# Shaping a minibinder for a flavodoxin domain

The target is a flavodoxin domain-containing protein from Chloroflexota.

Target sequence: MAQNVLVVYGTSSGSTAEVAQTIAQELQAAGAVVETRPLAQVTDLAAYDLVIIGAPMILGWQRSATNFVAKHQQALSGKRVALFMTCYSLTKADEGGVMGIPVVLDPARATAPKNPAHLSRTEKYALPSAYLGPVLKKAPQVKPVSVAFFGGKVDYSKLNPLAWLFVKLAIRAKAGDFRNWEAIKAWARGLLV

Starting binder: MFKELLEKGFTLFEILKIAIYRAVKGGEKYDPDEKFEDVKDEIENWDEETSEKLQDFSFYLLDLFEEEGFDPEDEEDVLEAIDKALELLKERR

Backbone model:
């Protein structure tokens, strides 16, 4: 029997929507029945066996995504849930998962700390635990089967001023398209039972 | 002060521009006709000491959004966070 999959996304510039679309295409090619929807268009989760939720991570995970997970956490608690974040910095650290949740770090993006005993503020910001912890605290009933952290597309012309300031000065990210399509597709395939 | 500017019709973008110059220049430079693109170019040419002040300001904002419950998508919260981040920067610099 084919799995019914929902891919729900938040996006600012469209680059995360393209990640969501690629995940959906990969799952369809593997035999799943897949719907792809923006966060605001989803009100009922009853029809789906797997719910995949993704959004950008800049000043926290996009609030509409966090709010969606929190609002629907009771419905999500009875389903397989996977999350993905597109991020502009990612600190590779041996954290053994986040609160028992398996995490997948894009190997092309994850960077080891300069000094593992003394992480810089930028390195602390970009820890998987720093990214995911606040989300899990707002939605304690949700136990994702996997959470992935992928590189995003850094286009400074598309950032609102607050995001621009943070990405340029706090993170100091280089402009470019850092989406690792092979990692994204492999993660998507791994989500099917 | 920033609340007053919002009431006068300034956008968050214009207010953030003012806050950036206050973080690094003490409010000496304000031009309501200056586009943020011009501010971006100037920021990219600032020396390391000035850039460090602005980086500190940026992380104070993040701390407020993460730890004190300010919502970066809520206009009133962003204004309050900007005020507090400027105070934190002044106290430590």
């Amino acid at each position: 029997m084919a799995q019914n999959v929902l891919v729900v996304y938040g996006t600012s510039s469209g680059s995360t929507a393209e990640v969501a679309q690629t995940i959906a295409q990969e799952l369809q090619a593997a035999g799943a029945v897949v719907e792809t929807r923006p966060l605001a268009q989803v009100t009922d989760l009853a029809a789906y066996d797997l719910v995949i939720i993704g959004a950008p991570m800049i000043l926290g995970w996009q609030r509409s995504a966090t709010n969606f997970v929190a609002k629907h956490q009771q419905a999500l608690s009875g389903k397989r849930v996977a999350l993905f974040m597109t991020c502009y910095s990612l600190t590779k650290a041996d954290e053994g998962g986040v609160m028992g949740i398996p995490v997948v770090l894009d190997p092309a993006r994850a960077t080891a700390p300069k000094n593992p005993a003394h992480l810089s503020r930028t390195e602390k910001y970009a820890l998987p635990s720093a990214y995911l912890g606040p989300v899990l605290k707002k939605a304690p009933q949700v136990k994702p089967v996997s959470v992935a952290f992928f590189g995003g597309k850094v286009d400074y012309s598309k950032l609102n001023p607050l995001a621009w300031l943070f990405v340029k000065l706090a993170i100091r990210a280089k402009a470019g398209d850092f989406r690792n399509w092979e990692a994204i597709k492999a993660w998507a395939r791994g989500l099917l039972v | 002060m920033f609340k007053e500017l919002l009431e006068k019709g300034f956008t968050l973008f214009e207010i953030l521009k003012i806050a950036i110059y206050r973080a690094v220049k003490g409010g000496e430079k304000y031009d309501p006709d200056e586009k943020f693109e011009d501010v971006k170019d100037e920021i990219e040419n600032w020396d390391e000491e000035t850039s460090e002040k602005l980086q500190d300001f940026s992380f104070y904002l993040l701390d407020l959004f993460e730890e004190e419950g300010f919502d970066p998508e809520d206009e009133e919260d962003v204004l309050e966070a900007i005020d507090k981040a400027l105070e934190l920067l002044k106290e430590r610099r």

The 93-residue helical binder sits against a mostly greasy target stretch running from P161 to A170. Its helix 2 meets target P161, L162 and L165, while helix 4 covers F166, L169 and A170 and reaches R121, T122 and Y125. Binder acids pair with target K168, R172 and R121.

Every structure and binding outcome here is computed, and none is measured. Each candidate modifies the baseline, the best design so far. Substituted positions always belong to the binder, and the residues they touch belong to the target.

## 1. Surface glutamates

Problem: E44 and E48 form salt bridges with K168 and R172, F13 touches P161, and E52 grazes R172. What follows from F to I at position 13, E to Y at 44, E to A at 48 and E to F at 52?

Solution: The candidate scores far below the baseline, with no reliable placement on the target. Removing acids that face basic residues may contribute.

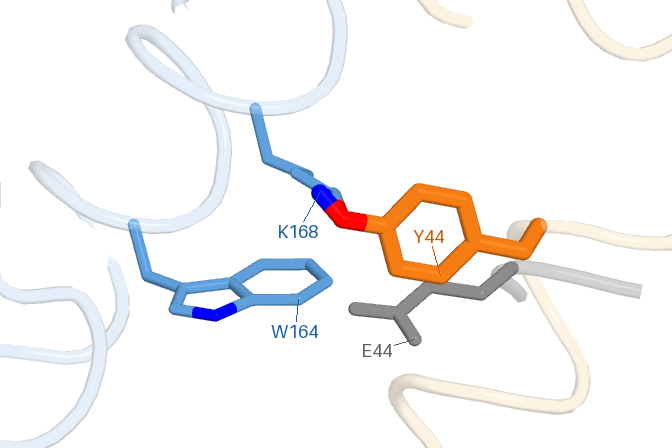
E to Y at position 44 near target W164 and K168, with the old side chain gray, the new one orange and the target blue. Only one of the repeated predictions is pictured each time, with dashes for its possible hydrogen bonds; a bond that most other predictions lack is treated as absent in the text.

## 2. The middle of helix 4

Problem: F59 spans R121, T122, Y125, F166 and A170. E44 pairs with K168, D63 pairs with R121, and E73 skims Q62 to S64. How do E to I at position 44, F to L at 59, D to E at 63 and E to D at 73 fare?

Solution: They are predicted to destabilize the complex. E63 keeps its salt bridge, but I44 cannot form one, and leucine at 59 misses Y125 and F166. Leaving those rings less covered probably hurts.

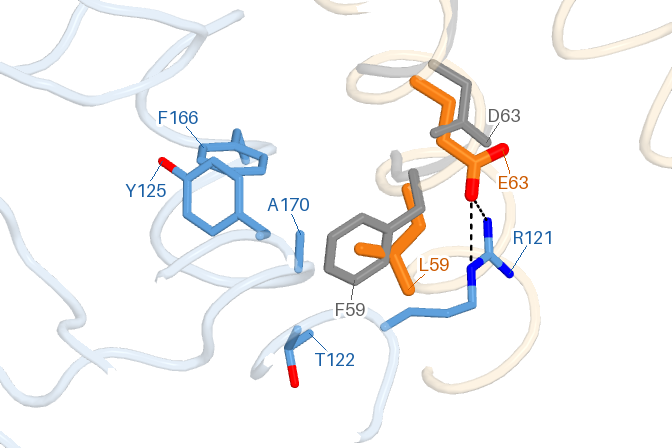
F to L at position 59 and D to E at 63, beside target R121, Y125 and F166.

## 3. Valines and a methionine

Problem: A23 and K40 have no lasting target contact, unlike the broadly engaged F59. What about A to V at position 23, K to V at 40 and F to M at 59?

Solution: This design scores below the baseline. V40 finds W164, but M59 retains only R121, and binder E48 loses its salt bridge. The ring's vacated contacts are a plausible cost.

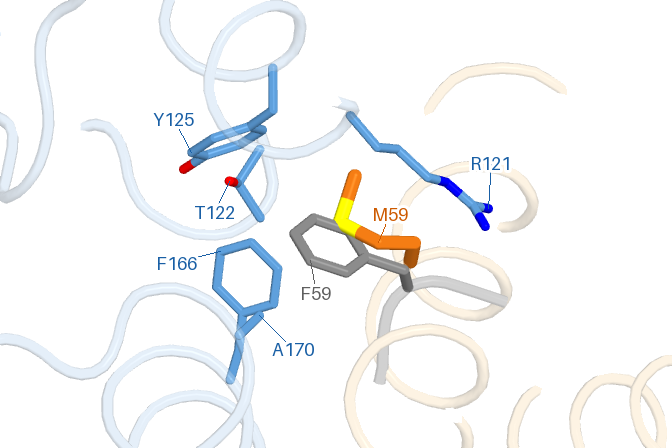
F to M at position 59, facing target R121, Y125 and F166.

## 4. Polar for nonpolar

Problem: Q55 hydrogen-bonds to the backbone of A170, F13 touches P161, and K40 and E66 are unengaged. What comes of F to I at position 13, K to F at 40, Q to V at 55 and E to Y at 66?

Solution: The predicted complex is less stable. F40 gains W164 and L169, and Y66 gains G60 and P134, but V55 only brushes T122. Losing its hydrogen bond, along with binder E48's salt bridge, may outweigh those gains.

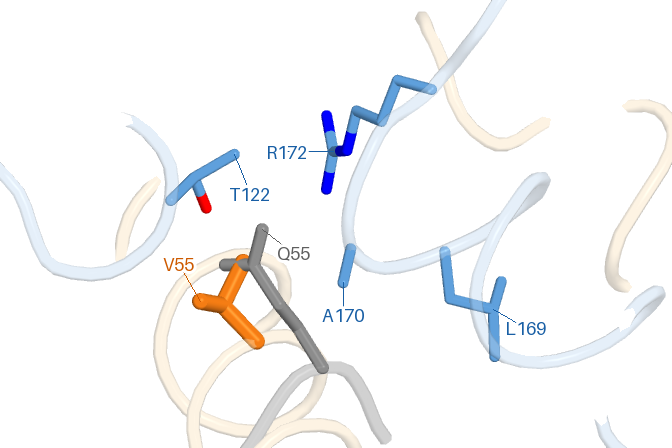
Q to V at position 55, near target T122 and A170.

## 5. Helix 4 and the loops

Problem: S58 touches F166, F70 grazes R63, and D33 and K40 make no sustained contact. What happens with D to E at position 33, K to V at 40, S to F at 58 and F to L at 70?

Solution: The set is predicted to stabilize the complex greatly and becomes the baseline. F58 lies against L165, F166 and A170, and L70's backbone hydrogen-bonds to R63. Binder D56 now pairs with R121, while E48 and D63 lose their bridges. A ring suits this greasy surface better than a small hydroxyl, a likely explanation, though no substitution is tested alone.

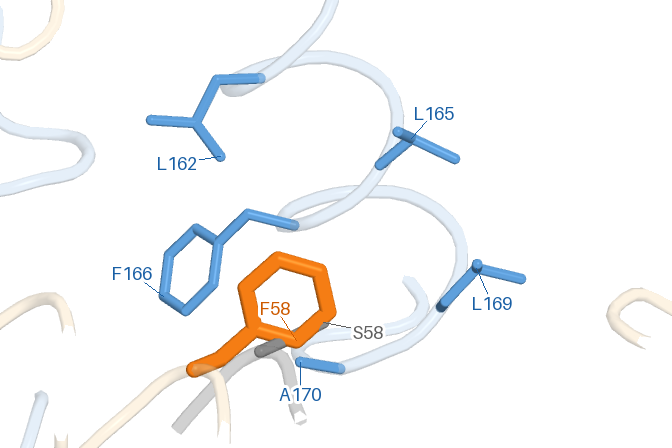
S to F at position 58, against target L165, F166 and A170.

## 6. Neighboring phenylalanines

Problem: F58 and F59 both touch F166 and extend toward L165 and Y125 respectively. Q55 now only skims the target, and E48 is free. Where do E to D at position 48, Q to E at 55, F to I at 58 and F to L at 59 lead?

Solution: The result falls far below the baseline. I58 misses L165, and leucine at 59 keeps only R121. These smaller side chains appear to cover too little hydrophobic surface.

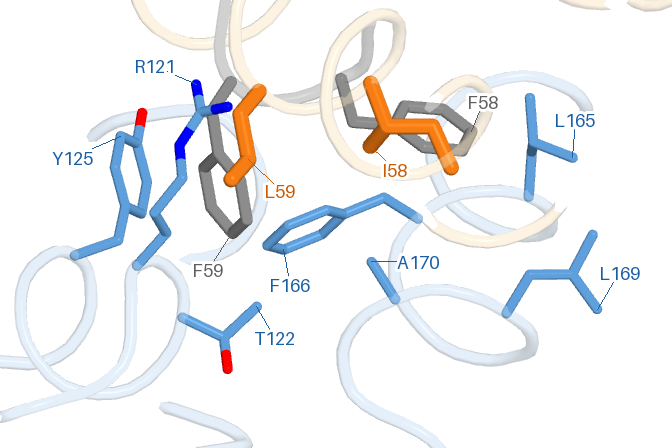
F to I at position 58 and F to L at 59, near target Y125, L165 and F166.

## 7. Along helix 2

Problem: I20 rests on L165, while A19 and A23 stay clear of the target. How does the binder take A to I at position 19, I to L at 20 and A to V at 23?

Solution: Predicted stability drops. L20 still meets L165, and the other two remain unengaged, so the contacts leave the decline unexplained.

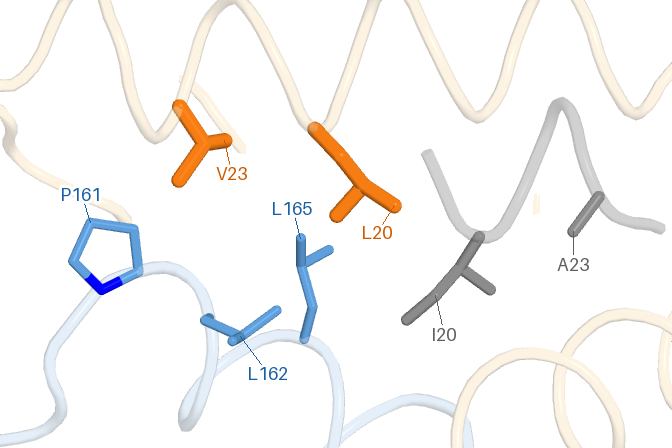
I to L at position 20 and A to V at 23 near target P161, L162 and L165, with the old binder laid onto the new pose.

## 8. From helix 4 to helix 5

Problem: L62 touches target L59 and Y125, F65 and V78 meet L162, and P72 meets target L59 and R63. What is the effect of L to R at position 62, F to L at 65, P to H at 72 and V to I at 78?

Solution: The candidate scores far lower, and its docking is uncertain. Placing a charged arginine against a nonpolar patch is one suspect.

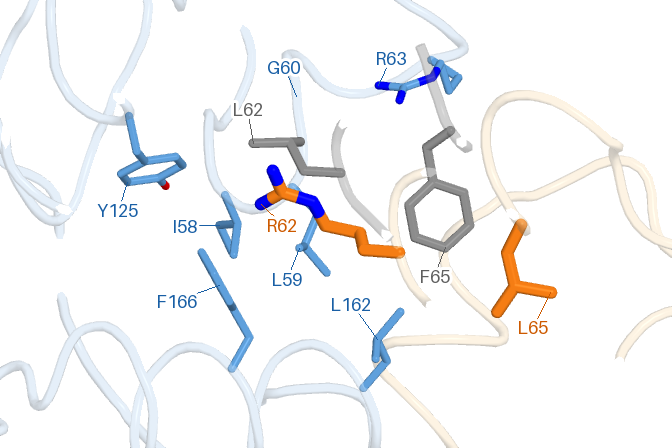
L to R at position 62 and F to L at 65 near target L59, Y125 and L162, with the variant laid onto the earlier pose.

## 9. Rings and a proline

Problem: L16 contacts P161, L162 and L165, F59 spans R121 to F166, E66 touches P134, and E44 is free. What do L to F at position 16, E to W at 44, F to P at 59 and E to Q at 66 do?

Solution: They are predicted to destabilize the complex sharply. W44 reaches L169 and Q66 hydrogen-bonds to the backbone of Y125 and A130, but F16 keeps only L165 and P59 loses T122 and F166. Proline may also distort helix 4.

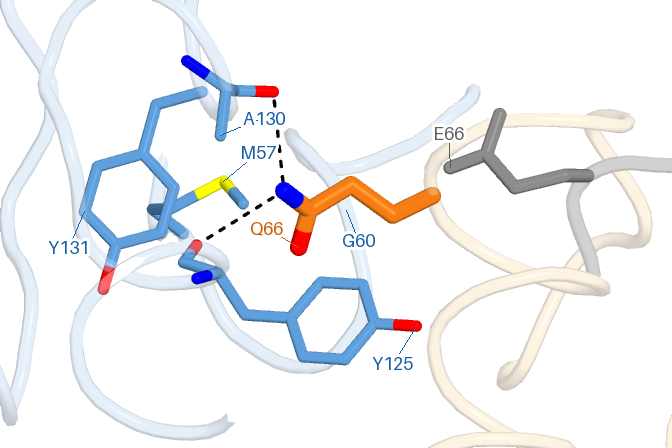
E to Q at position 66 near target Y125 and A130, with the old binder laid onto the new pose.

## 10. Hydroxyl groups

Problem: I20 and F58 share L165, and E44 has no regular partner. How do I to S at position 20, E to S at 44 and F to Y at 58 compare?

Solution: They score below the baseline. Y58 keeps the ring's contacts and adds L162, whereas S20 loses L165. Serine may be too small and polar there, though tyrosine's hydroxyl could also cost something.

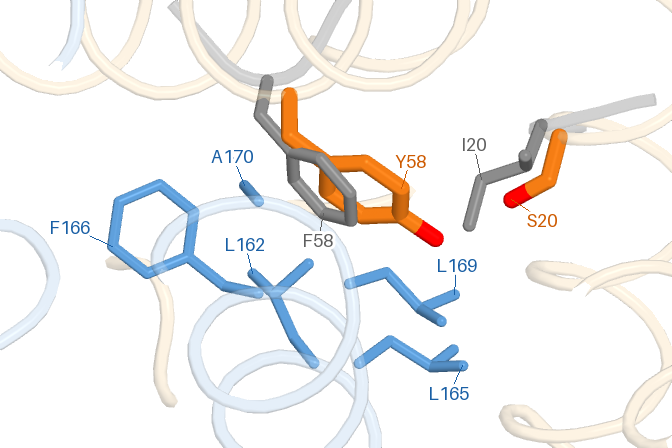
F to Y at position 58 and I to S at 20, around target L162, L165 and F166.

## 11. An acid and isoleucines

Problem: Q55 skims R121, T122 and A170, F58 covers L165, F166 and A170, and L70's backbone bonds to R63. What results from Q to D at position 55, F to I at 58 and L to I at 70?

Solution: A large loss of stability is predicted. D55 only grazes R121, and I70 loses the hydrogen bond. As in candidate 6, both I58 and binder F13 miss L165, suggesting that the ring helps seat this region.

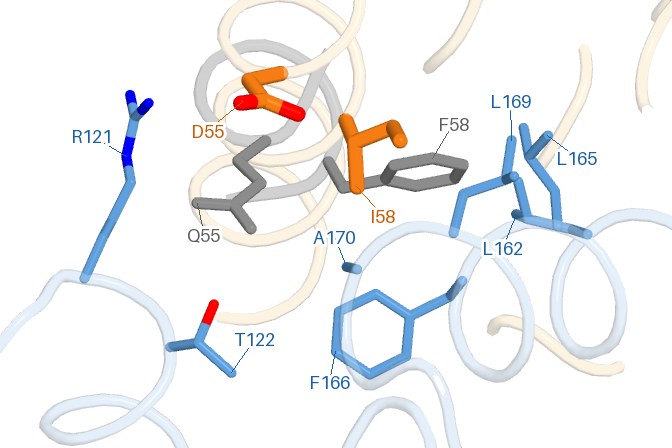
F to I at position 58 and Q to D at 55, near target R121, L165 and F166.

## 12. A helical turn apart

Problem: F59 touches R121, T122, Y125 and F166, while Q55 makes glancing contact and E44 nothing lasting. What about E to D at position 44, Q to M at 55 and F to M at 59?

Solution: This candidate scores above the baseline and replaces it. M55 takes over the residues F59 touched, M59 rests on Y125, and binder I43 gains a backbone hydrogen bond to R172. Unlike in candidate 3, a long, flexible neighbor seems to make up for the missing ring.

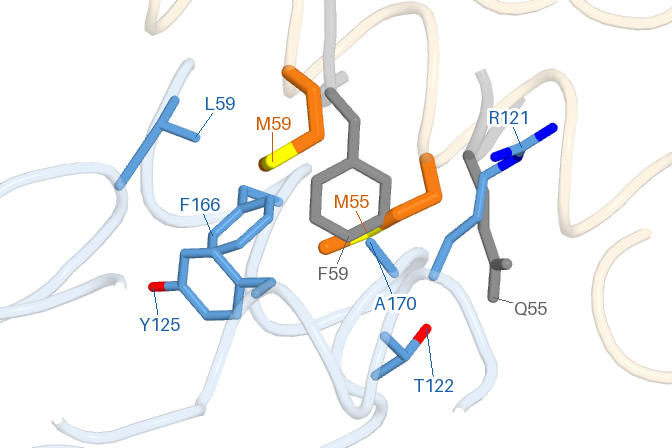
Q to M at position 55 and F to M at 59, beside target R121, T122, Y125 and F166.

## 13. Side-chain size

Problem: I43 leans on L169 and R172, L62 touches target L59, and V24 is unengaged. What follows from V to I at position 24, I to A at 43 and L to F at 62?

Solution: The changes are predicted to destabilize the complex. F62 adds G60 and P134, but binder E66 loses P134. A43 keeps only the backbone bond, so lost side-chain packing may be responsible.

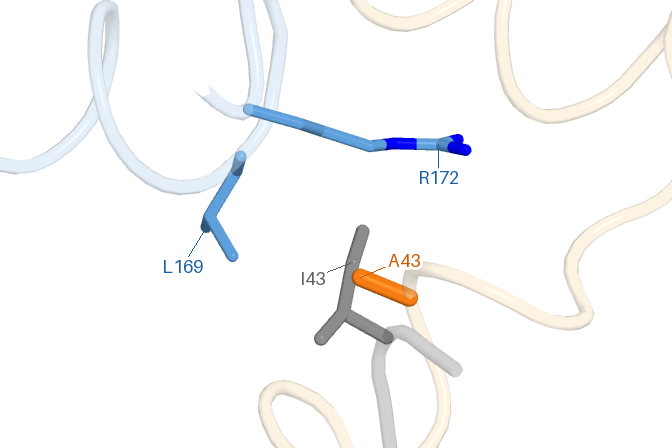
I to A at position 43, near target L169 and R172.

## 14. Charges and rings

Problem: K17 touches L165, E52 touches R121, L54 meets L169 and A170, and F65 engages L162 and R63. How do K to E at position 17, E to D at 52, L to F at 54 and F to E at 65 fare?

Solution: They score far below the baseline, with no dependable binding arrangement. New acids beside target leucines could be unfavorable, as could extra bulk at 54.

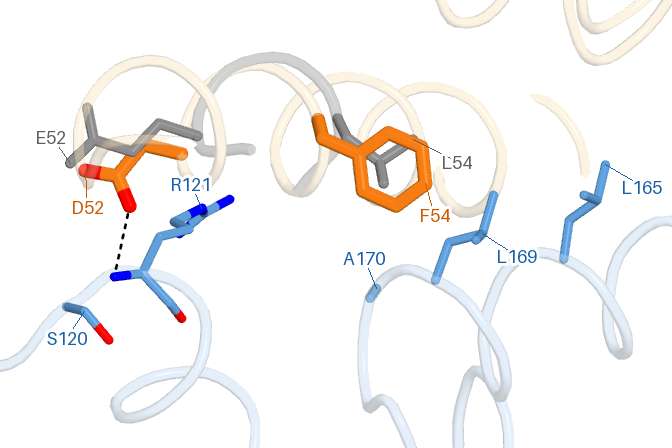
L to F at position 54 and E to D at 52, near target R121, L169 and A170.

## 15. Around target L169

Problem: I20 and L54 share L169, D56 pairs with R121, and L70 bonds to R63. What comes of I to V at position 20, L to A at 54, D to E at 56 and L to I at 70?

Solution: The modelled complex is destabilized. E56 preserves the salt bridge, but A54 loses contact, and V20 and I70 only brush their partners. Thinner hydrophobic packing is a likely cause.

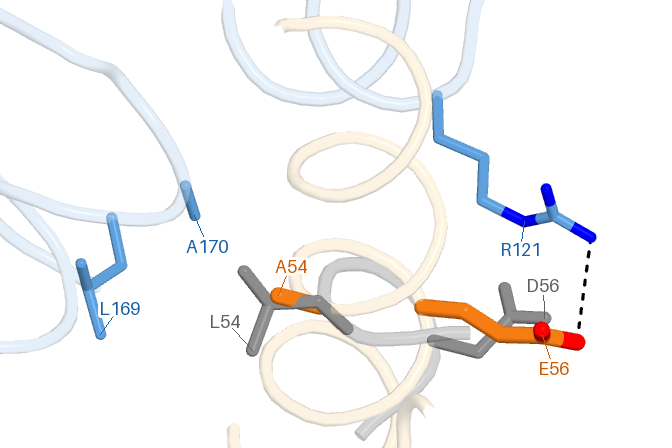
D to E at position 56 and L to A at 54, near target R121, L169 and A170.

## 16. Around target R121

Problem: M55 spans R121, T122, Y125 and F166, D56 pairs with R121, and V40 touches W164. What happens with V to F at position 40, M to K at 55 and D to E at 56?

Solution: Predicted stability falls steeply. The binder shifts, F40 moves to L165 and L169, K55 touches only A170, and the salt bridge disappears. Lysine may be repelled by R121, and the larger F40 may help displace the binder.

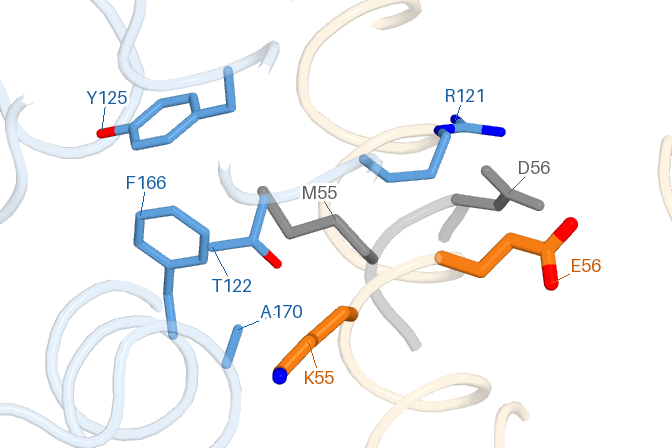
M to K at position 55 and D to E at 56, near target R121, Y125 and F166.

## 17. Longer side chains

Problem: L54 meets L169 and A170, while V39 and D71 graze L169 and R63 respectively. Where do V to I at position 39, L to F at 54 and D to M at 71 lead?

Solution: This one scores far below the baseline. F54 keeps both partners and M71 settles against R63, but binder I20 loses L169. Crowding at 54 would also fit candidate 14, though the contacts hardly explain so large a drop.

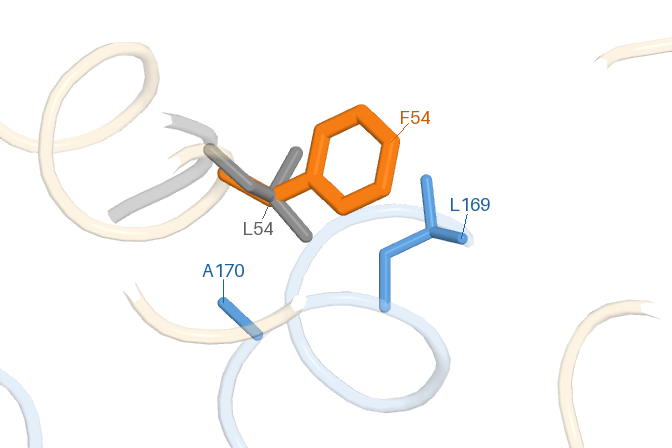
L to F at position 54, beside target L169 and A170.

## What this target wants

The best design is candidate 12, which also carries the substitutions of candidate 5. It scores far above the start, with a confidently predicted interface.

Final binder: MFKELLEKGFTLFEILKIAIYRAVKGGEKYDPEEKFEDVVDEIDNWDEETSEKLMDFFMYLLDLFEEEGLDPEDEEDVLEAIDKALELLKERR

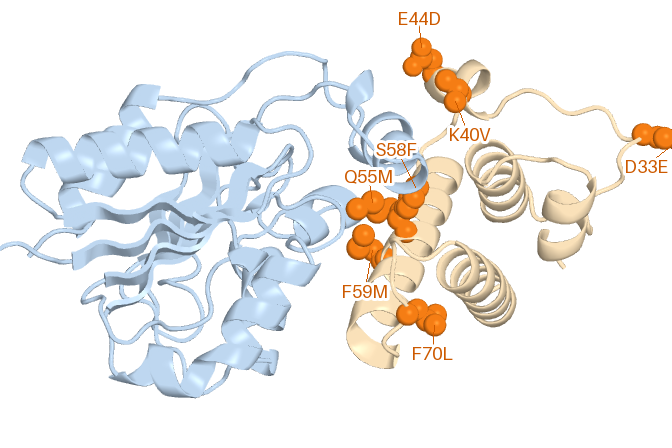
The final complex, with the target pale blue, the binder pale orange and side chains that differ from the start as orange spheres.

The predictions favor broad nonpolar coverage of the target's P161 to A170 stretch. Binder F13, L16 and I20 cover the L165 region, V40 meets W164, and I43 and L54 meet L169. At the center, they favor phenylalanine at 58 and a large nonpolar side chain reaching target Y125 and F166, supplied by M55 with M59 alongside. Binder L62 and F65 extend the patch to target L59 and L162.

Polar contacts finish the edges: an acid at binder position 56 pairs with target R121, and backbone hydrogen bonds reach target R63, K138 and R172.

Since substitutions came in groups, individual penalties remain inferences. The predictions argue against shrinking binder positions 20, 43 and 54, putting isoleucine at 58 or phenylalanine at 54, and placing charges at 55, 62 or 65. They also disfavor giving up the ring at 59 unless a neighbor takes over its contacts.